Varying a nanobody against a bacterial acylphosphatase

A tryptophan on one of the target's strands is the landmark of this site, offering a broad aromatic surface near a helix that carries both greasy and acidic side chains. The target is a bacterial acylphosphatase, and the binder is a nanobody of 114 residues. All structures and binding outcomes here come from computer prediction, not from measurement.

Target: MTATWQIVVHGLVQGVGFRAACVVEARRIGLAGWVRNRRDGTVEAIAHGEAEQLLALCEWMRQGPPGAQVSSCDVDRTWVAELPLKGFEQRASI

Starting nanobody: QVQLQESGGGLVQAGGSLRLSCAASGSIGEIKYAGWYRQAPGKQREFVAISSKKVIVYAGSVKGRFTISRDNAKNTVYLQMNSLEPEDTAVYYCNVHVDGQDYWGQGTQVTVSA

Folding the sequences together gives this model.
């Protein structure tokens, strides 16, 4: 069963290559969606796929790339709708 | 082959609590993921909570109110539901993932009255 999750990581997560690494990892797992920085200092991913794939991305995001210090990784929203794109990409910061 | 049996649903007033149980039986290998989903009348089935060995994830609408847990010795998955609201009214389904296969229970009704 597929779902879309909004995943938000807190900590020292911007300026450490998190978004680029997240794109690589999400594509390796086979998820659709995007990742971006937020003005509040967090990194947000919107990801769509099977629960197993989404859990794998969450497990990776709790660790992040070298240099990241993740204090929390939260799934803030979930829904069943598919995303309008087929790949995983980095999006503009907000 | 795995069979799932949910229990613990029922009628409760808003603000109340229920604990759902999902007992797994049969030829059970390691449960890789276990979770709870719900379906309200006229809506699609939606994610409530899922647990793996390393990660627990809740839907935003239930975070802080619901708790998923497991008793691996009994092959049982639980959902503790506190501070229930009328919008939590739904049939709740248990899901486990074992040996690359998803198994589903038949569902248990939870009804929350105002």
């Amino acid at each position: 069963m597929t779902a879309t999750w909004q995943i938000v990581v807190h900590g020292l997560v911007q300026g450490v290559g998190f978004r680029a690494a997240c794109v690589v990892e999400a594509r390796r797992i086979g998820l659709a969606g995007w990742v971006r920085n937020r003005r509040d200092g967090t990194v947000e991913a919107i990801a769509h796929g099977e629960a197993e794939q989404l859990l794998a991305l969450c497990e990776w995001m709790r660790q992040g790339p070298p240099g990241a210090q993740v204090s929390s990784c939260d799934v803030d929203r979930t829904w069943v709708a598919e995303l309008p794109l087929k790949g995983f990409e980095q999006r503009a910061s907000i | 082959q795995v069979q799932l049996q949910e229990s613990g649903g029922g009628l409760v007033q808003a603000g109340g609590s229920l604990r759902l149980s999902c007992a797994a039986s049969g030829s059970i290998g390691e449960i890789k993921y276990a979770g709870w989903y719900r379906q309200a009348p006229g809506k699609q089935r939606e994610f409530v909570a899922i647990s793996s060995k390393k990660v627990i994830v809740y839907a935003g609408s239930v975070k802080g109110r619901f708790t998923i847990s497991r008793d691996n010795a009994k092959n049982t998955v639980y959902l503790q539901m506190n501070s229930l609201e009328p919008e939590d009214t739904a049939v709740y389904y248990c899901n486990v993932h074992v040996d690359g296969q998803d198994y589903w229970g038949q569902g248990t009704q939870v009804t929350v009255s105002a």

Residues are numbered sequentially along each chain, not by an antibody scheme. At the outset, the binder's F47, I50 and V57 gather around the target's W5, while its Y33, K54 and V55 lie along the helix bearing the target's E52, L55 and E59. The binder's K63 forms a salt bridge with the target's D74. Each round makes replacements in the template, meaning the best design so far, and is judged against it.

Round 1. S52G/V55I is predicted to weaken binding to the target. In the template's CDR2, S52 grazes the target's L55 and E59, and V55 rests against both. Glycine frees the backbone and isoleucine adds a carbon, but the variant has no reliable placement from which to read new contacts. Either replacement could be responsible, and the template stays.

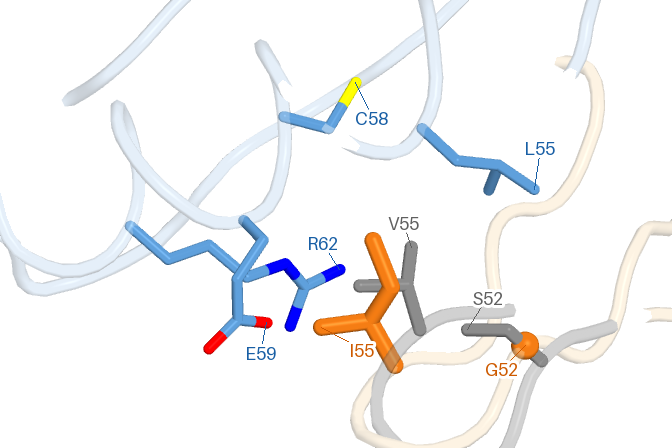
S52G/V55I near the target's L55, C58, E59 and R62, with old side chains in gray, new ones in orange and target residues in blue. Here and below, any dashes link polar atoms that lie close in one sampled model; a bond that most other predictions lack is treated as absent in the text.

Round 2. Under the Y33H/I50V variant, interaction with the target is expected to be disfavoured. The binder's Y33, in CDR1, covers the target's E52 and L55, and its I50, in CDR2, spans the target's W5 and L55. Both replacements are smaller and may leave that leucine less well covered, though the new pose is too uncertain to show it. Neither is kept.

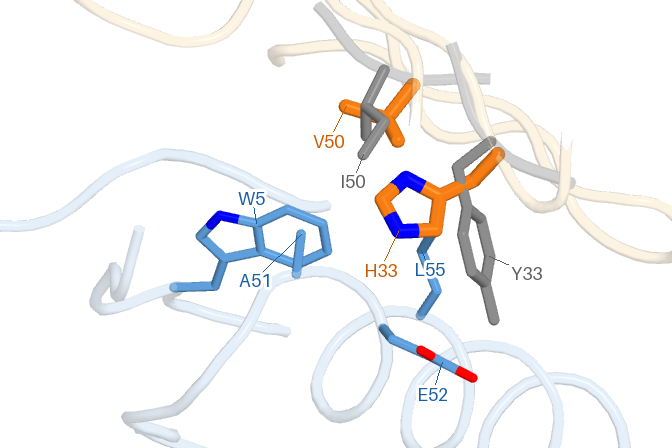
Y33H/I50V with the target's W5, A51, E52 and L55.

Round 3. Judged against the template, the Y33L/S52T variant's predicted hold on the target is far looser. Leucine removes the ring that lies over the target's E52 and L55, while threonine adds a branch where the binder's S52 only brushes the helix. No dependable pose emerges. Losing the fuller contact is the likelier cause, but this pair cannot establish that.

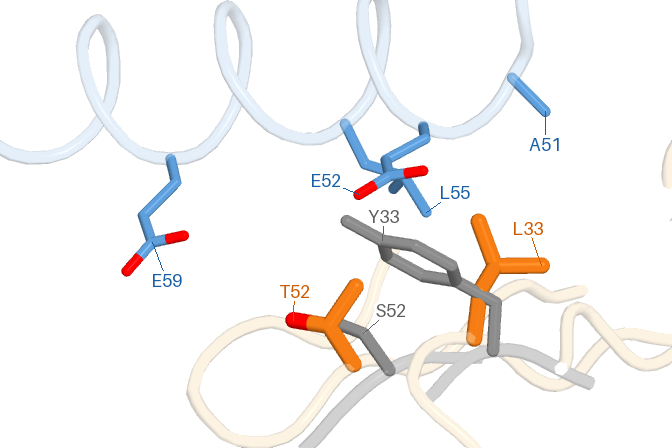
Y33L/S52T beside the target's A51, E52, L55 and E59.

Round 4. I50V/A59Q weakens the modelled binding. Valine shortens the binder's reach toward the target's W5 and L55, and glutamine puts a long polar group where the binder's A59 skims the target's T78. The variant's contacts cannot be assigned. Both pairs containing I50V have now lost ground, which casts suspicion on it without isolating it.

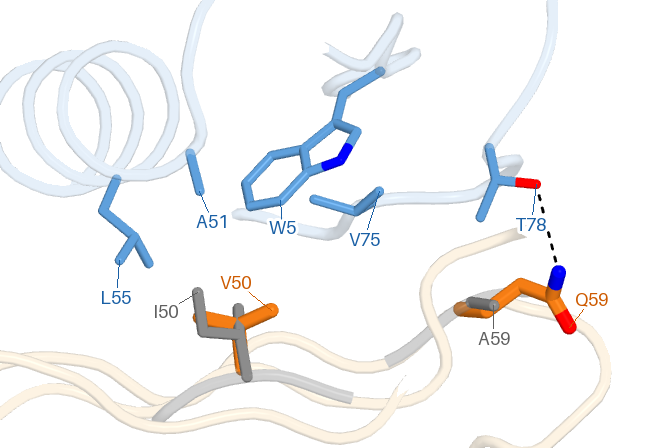
I50V/A59Q among the target's W5, A51, L55, V75 and T78.

Round 5. With Y33Q/H97W, interaction with the target is predicted to be strongly disfavoured. Glutamine can hydrogen-bond, but lacks the broad face that the binder's Y33 presents to the target's E52 and L55. In CDR3, tryptophan adds bulk where H97 has only a glancing contact with that same glutamate. The complex is left unresolved, with no sign that a ring added here makes up for one removed nearby.

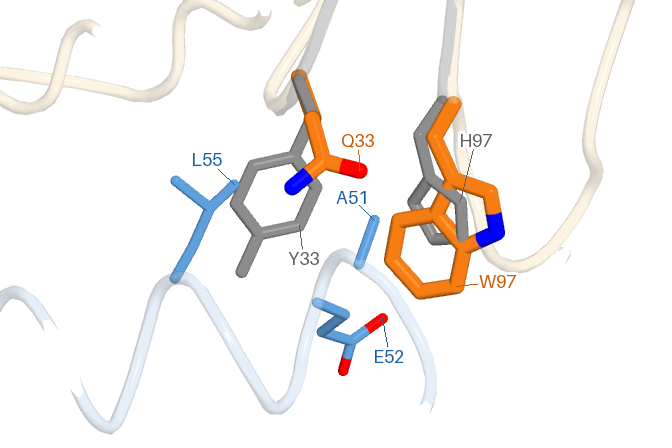
Y33Q/H97W laid onto the template's pose, with the target's A51, E52 and L55.

Round 6. The computed grip of Y33I/V57I is much looser than the template's. The binder's Y33 again gives up its ring, and V57, which sits in CDR2 against the target's W5 and V75, grows by a carbon. Both new side chains are hydrophobic, yet no trustworthy pose results. Greasiness alone seems insufficient, perhaps because shape matters at one or both positions.

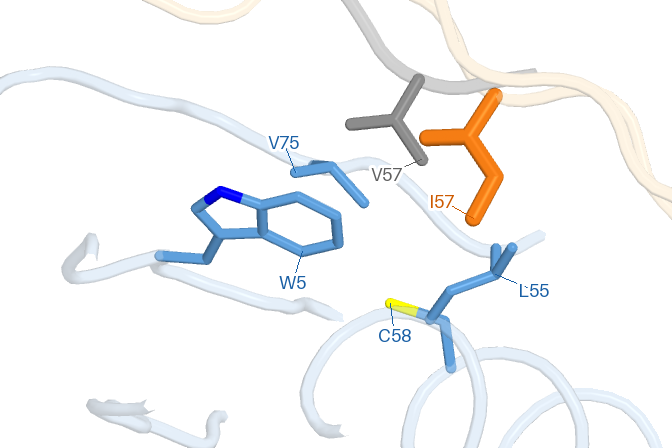
The V57I replacement of this pair, with the target's W5, L55, C58 and V75.

Round 7. Y58A is expected to weaken binding. The binder's Y58 makes only marginal contact with the target's V75, yet the alanine variant cannot be placed with confidence. So small a contact hardly explains the loss. The ring may help support CDR2 itself, a reminder that a residue can matter without covering much of the target.

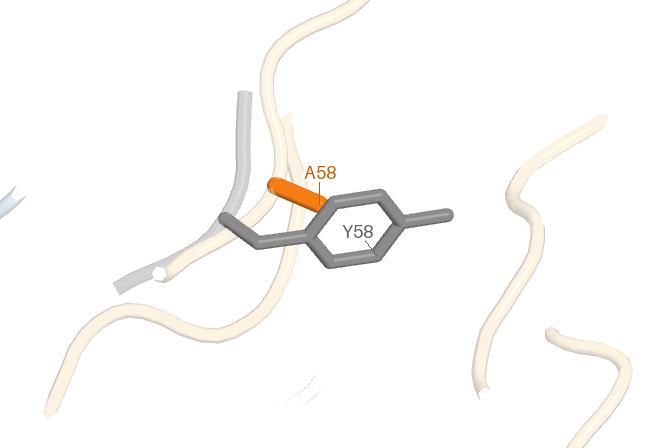
Y58A, with no target residue close enough to be drawn.

Round 8. Under Y33I/V57Y, the modelled interaction is heavily disfavoured. The binder loses its ring over the target's E52 and L55 and gains one where the compact V57 meets the target's W5 and V75. Tyrosine might crowd that spot, but the pose is uncertain, and the accompanying Y33I prevents a separate verdict.

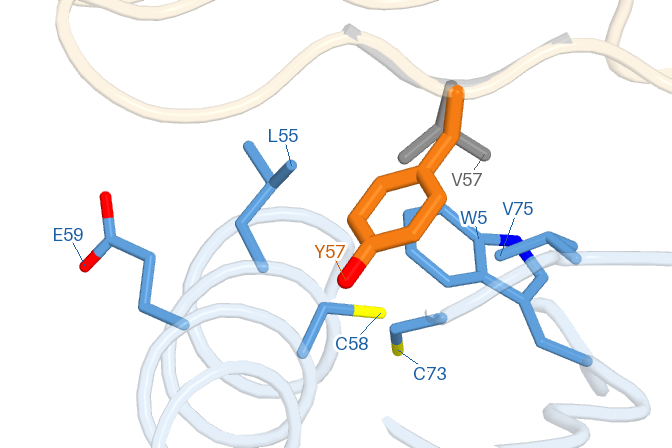
The V57Y replacement of this pair, laid onto the template's pose, with the target's W5, L55, C58, E59, C73 and V75.

Round 9. Compared with the template, Y33L/I50V has a far looser predicted hold. Both original side chains touch the target's L55, both shrink, and no clear binding arrangement remains. The drop is larger than with Y33H/I50V in round 2. Since those variants differ only at binder position 33, histidine appears the better stand-in, possibly because it is flat or because it is polar.

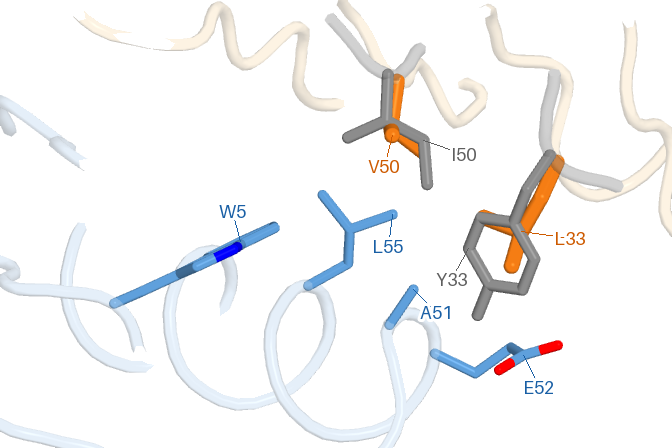
Y33L/I50V around the target's W5, A51, E52 and L55.

Round 10. Y33N/V55I weakens predicted binding. Asparagine offers much less surface than the binder's Y33 lays over the target's E52 and L55, while isoleucine enlarges the binder's V55 beside the target's L55 and E59. New contacts are again unreadable. V55I has appeared in two losing pairs, but either partner could account for the loss.

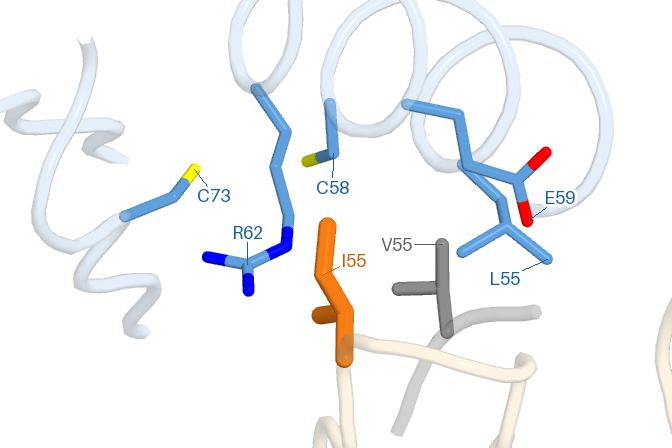
The V55I replacement of this pair, with the target's L55, C58, E59, R62 and C73.

Round 11. In the K54Y/H97Y variant, interaction with the target is expected to be greatly disfavoured. The binder's K54, in CDR2, lies against the target's E59, and its H97 just reaches the target's E52. Two bulky neutral rings now stand in their place, and no firm pose is found. Removing a positive charge beside an acidic helix is one plausible cost.

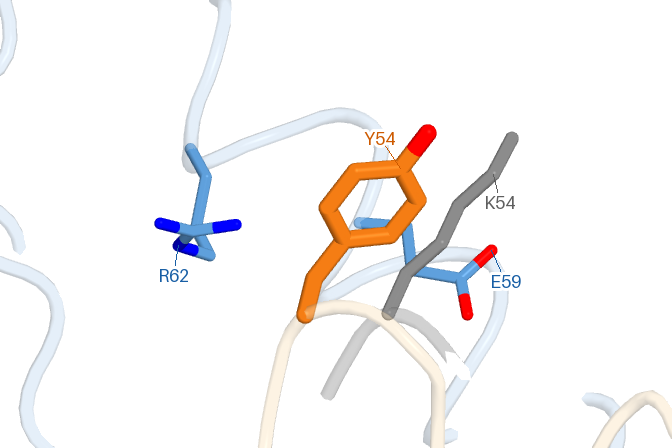
The K54Y replacement of this pair, with the target's E59 and R62.

Round 12. Against the template, Y33L has a much looser computed hold. This replacement comes alone, so the loss, and the lack of a credible pose, trace to binder position 33. Tyrosine probably suits the target's E52 and L55 because it combines a wide nonpolar face with a polar tip, which none of its substitutes fully reproduces. Y33L would also suffice to explain rounds 3 and 9, so those say little about its partners.

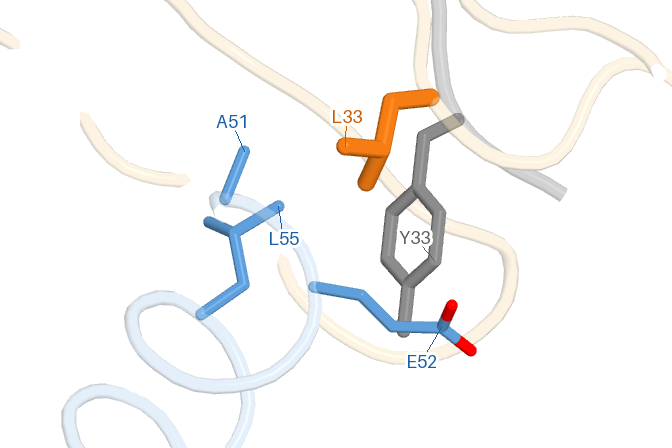
Y33L facing the target's A51, E52 and L55.

Round 13. K54T/V55I is predicted to weaken binding sharply. Both binder positions touch the target's E59 in the template, and the variant's placement is unreliable. Threonine has neither lysine's reach nor its charge. Together with round 11, this suggests that the lysine is useful beside the glutamate, although neither round tests it alone.

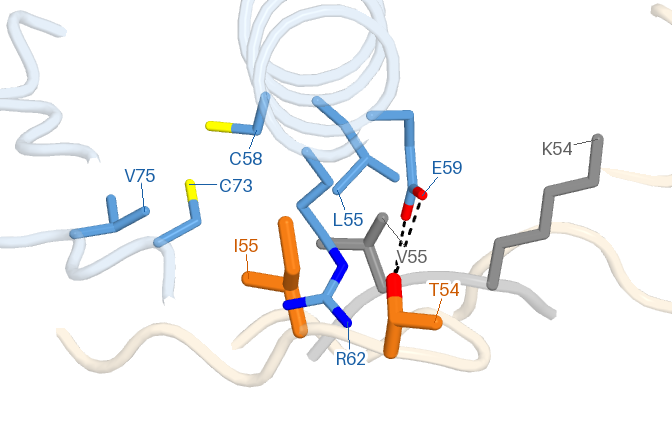
K54T/V55I with the target's L55, C58, E59, R62, C73 and V75.

Round 14. Under S52Y/K54R, the computed interaction is strongly disfavoured. Arginine preserves the binder's charge near the target's E59, while tyrosine puts a large ring where the binder's S52 lightly meets the target's L55 and E59. With no settled pose, crowding by the ring and a poor fit of arginine both remain possible. Keeping the charge is not enough to save this pair, and the starting design is still the template.

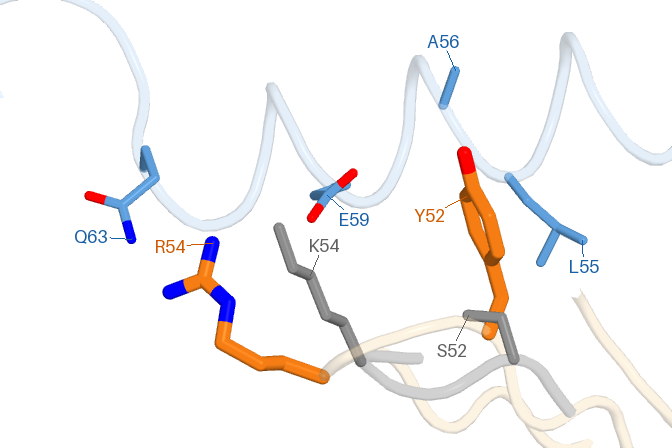
S52Y/K54R beside the target's L55, A56, E59 and Q63.

Round 15. Judged against the template, V55I/Q101R has a firmer predicted hold. The binder's I55 retains valine's contacts with the target's L55 and E59 and also reaches C58, while the binder's K32 gains contact with the target's E52. Position 101, in CDR3, has no lasting target contact as either glutamine or arginine. Fuller hydrophobic packing is an appealing explanation, but V55I lost with three other partners, and arginine could act indirectly by adding positive charge near an acidic site. The credit belongs to the pair, and both enter the template.

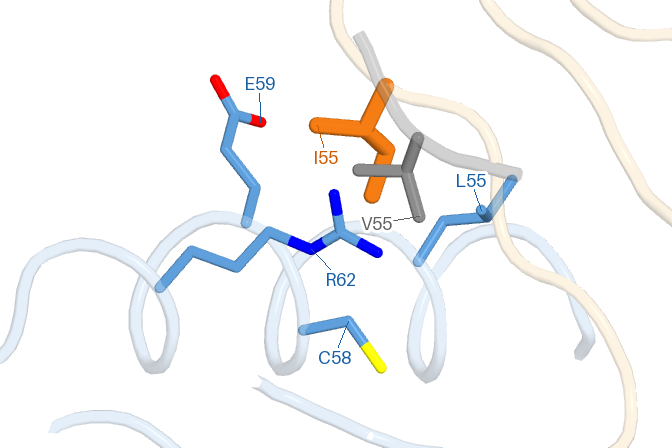
The V55I replacement of this pair, against the target's L55, C58, E59 and R62.

Round 16. I28L/S52N strengthens the modelled binding. Binder position 28, in CDR1, makes no persistent contact with the target before or after. The binder's S52 has none in the current template either, and N52 only grazes the target's L55. These contacts do not explain the gain, which might arise from how the loops are held. Both replacements are carried forward.

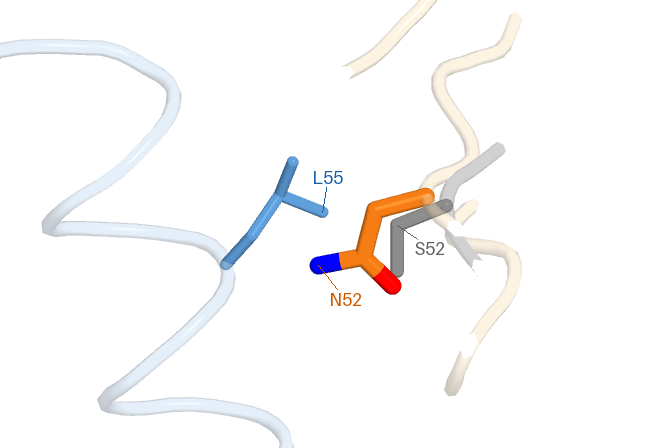
The S52N replacement of this pair, near the target's L55.

Round 17. With I55R/I56V, interaction with the target is predicted to be heavily disfavoured. In the template, the binder's I55 nestles against the target's L55, C58 and E59, and the backbone of its I56 hydrogen-bonds to the target's R62. The variant yields no convincing pose. Valine keeps the backbone groups needed for that bond, so arginine is the stronger suspect: it brings charge to a partly greasy patch near another arginine. Neither replacement is kept.

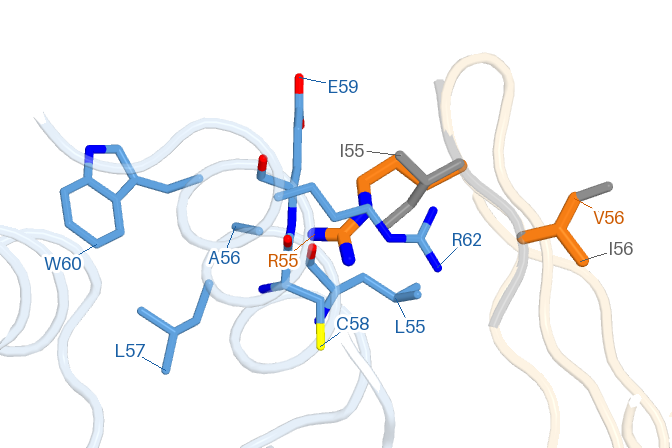
I55R/I56V laid onto the template's pose, with the target's L55, A56, L57, C58, E59, W60 and R62.

Round 18. The A59L variant's expected hold on the target is firmer than the template's. The binder's A59, in CDR2, now only skims the target's V75, and leucine extends that light contact along the strand to D76 and R77. The replacement is isolated and so earns the credit. A little extra nonpolar coverage is a reasonable explanation, though all three contacts are faint. A59L joins the template.

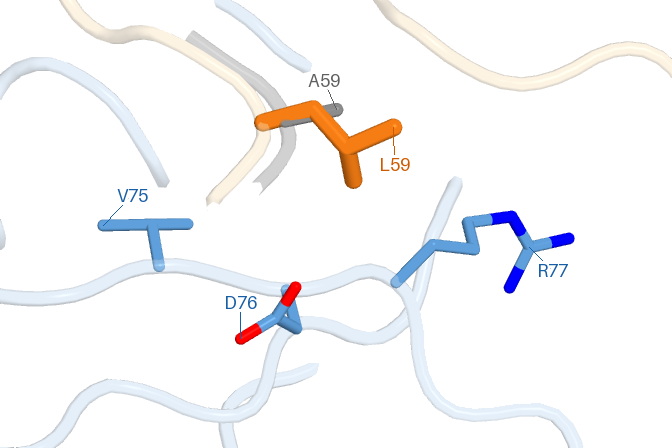
A59L alongside the target's V75, D76 and R77.

The best design overall carries I28L/S52N/V55I/A59L/Q101R. It is predicted to bind far better than the starting nanobody, and its interface is modelled with confidence.

Final nanobody: QVQLQESGGGLVQAGGSLRLSCAASGSLGEIKYAGWYRQAPGKQREFVAISNKKIIVYLGSVKGRFTISRDNAKNTVYLQMNSLEPEDTAVYYCNVHVDGRDYWGQGTQVTVSA

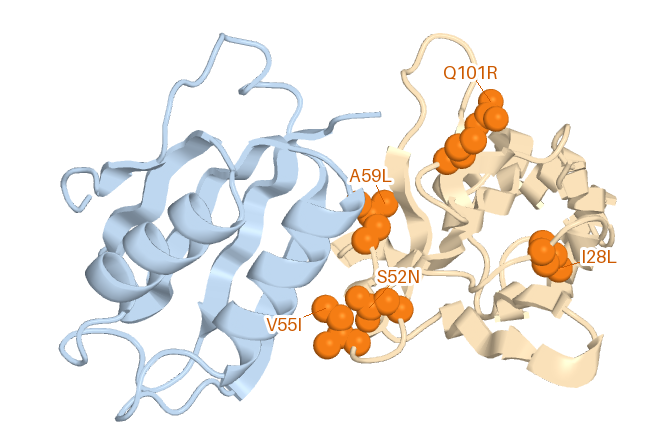
The whole final complex, with the target in pale blue, the binder in pale orange and the side chains that differ from the start as orange spheres.

The predictions favour a binder that covers the target's W5, L55, C58 and V75 with closely fitted nonpolar side chains, supplied here by F47, I50, I55 and V57. They favour tyrosine at binder position 33, over the target's A51, E52 and L55, and leucine over alanine at binder position 59, along the strand.

Around this core, the modelled interface pairs positive with negative: the binder's K32, K54 and K63 form salt bridges with the target's E52, E59 and D74, respectively. The backbone of the binder's I56 bonds to the target's R62, that of its G60 to the target's V75 and D76, and its K63 to the backbone of the target's C73. At the margins, the binder's Q44 and W104 meet the target's W79 and M1.

The clearest changes to avoid in the binder are Y33L and Y58A, each unfavourable on its own, and no variant lacking Y33 fared well. On the weaker evidence of pairs, the predictions also discourage shortening I50, replacing K54, putting arginine at position 55, and placing large rings at positions 52, 57 or 97. They lean toward keeping the aromatic and charged contacts while adding modest bulk beside them.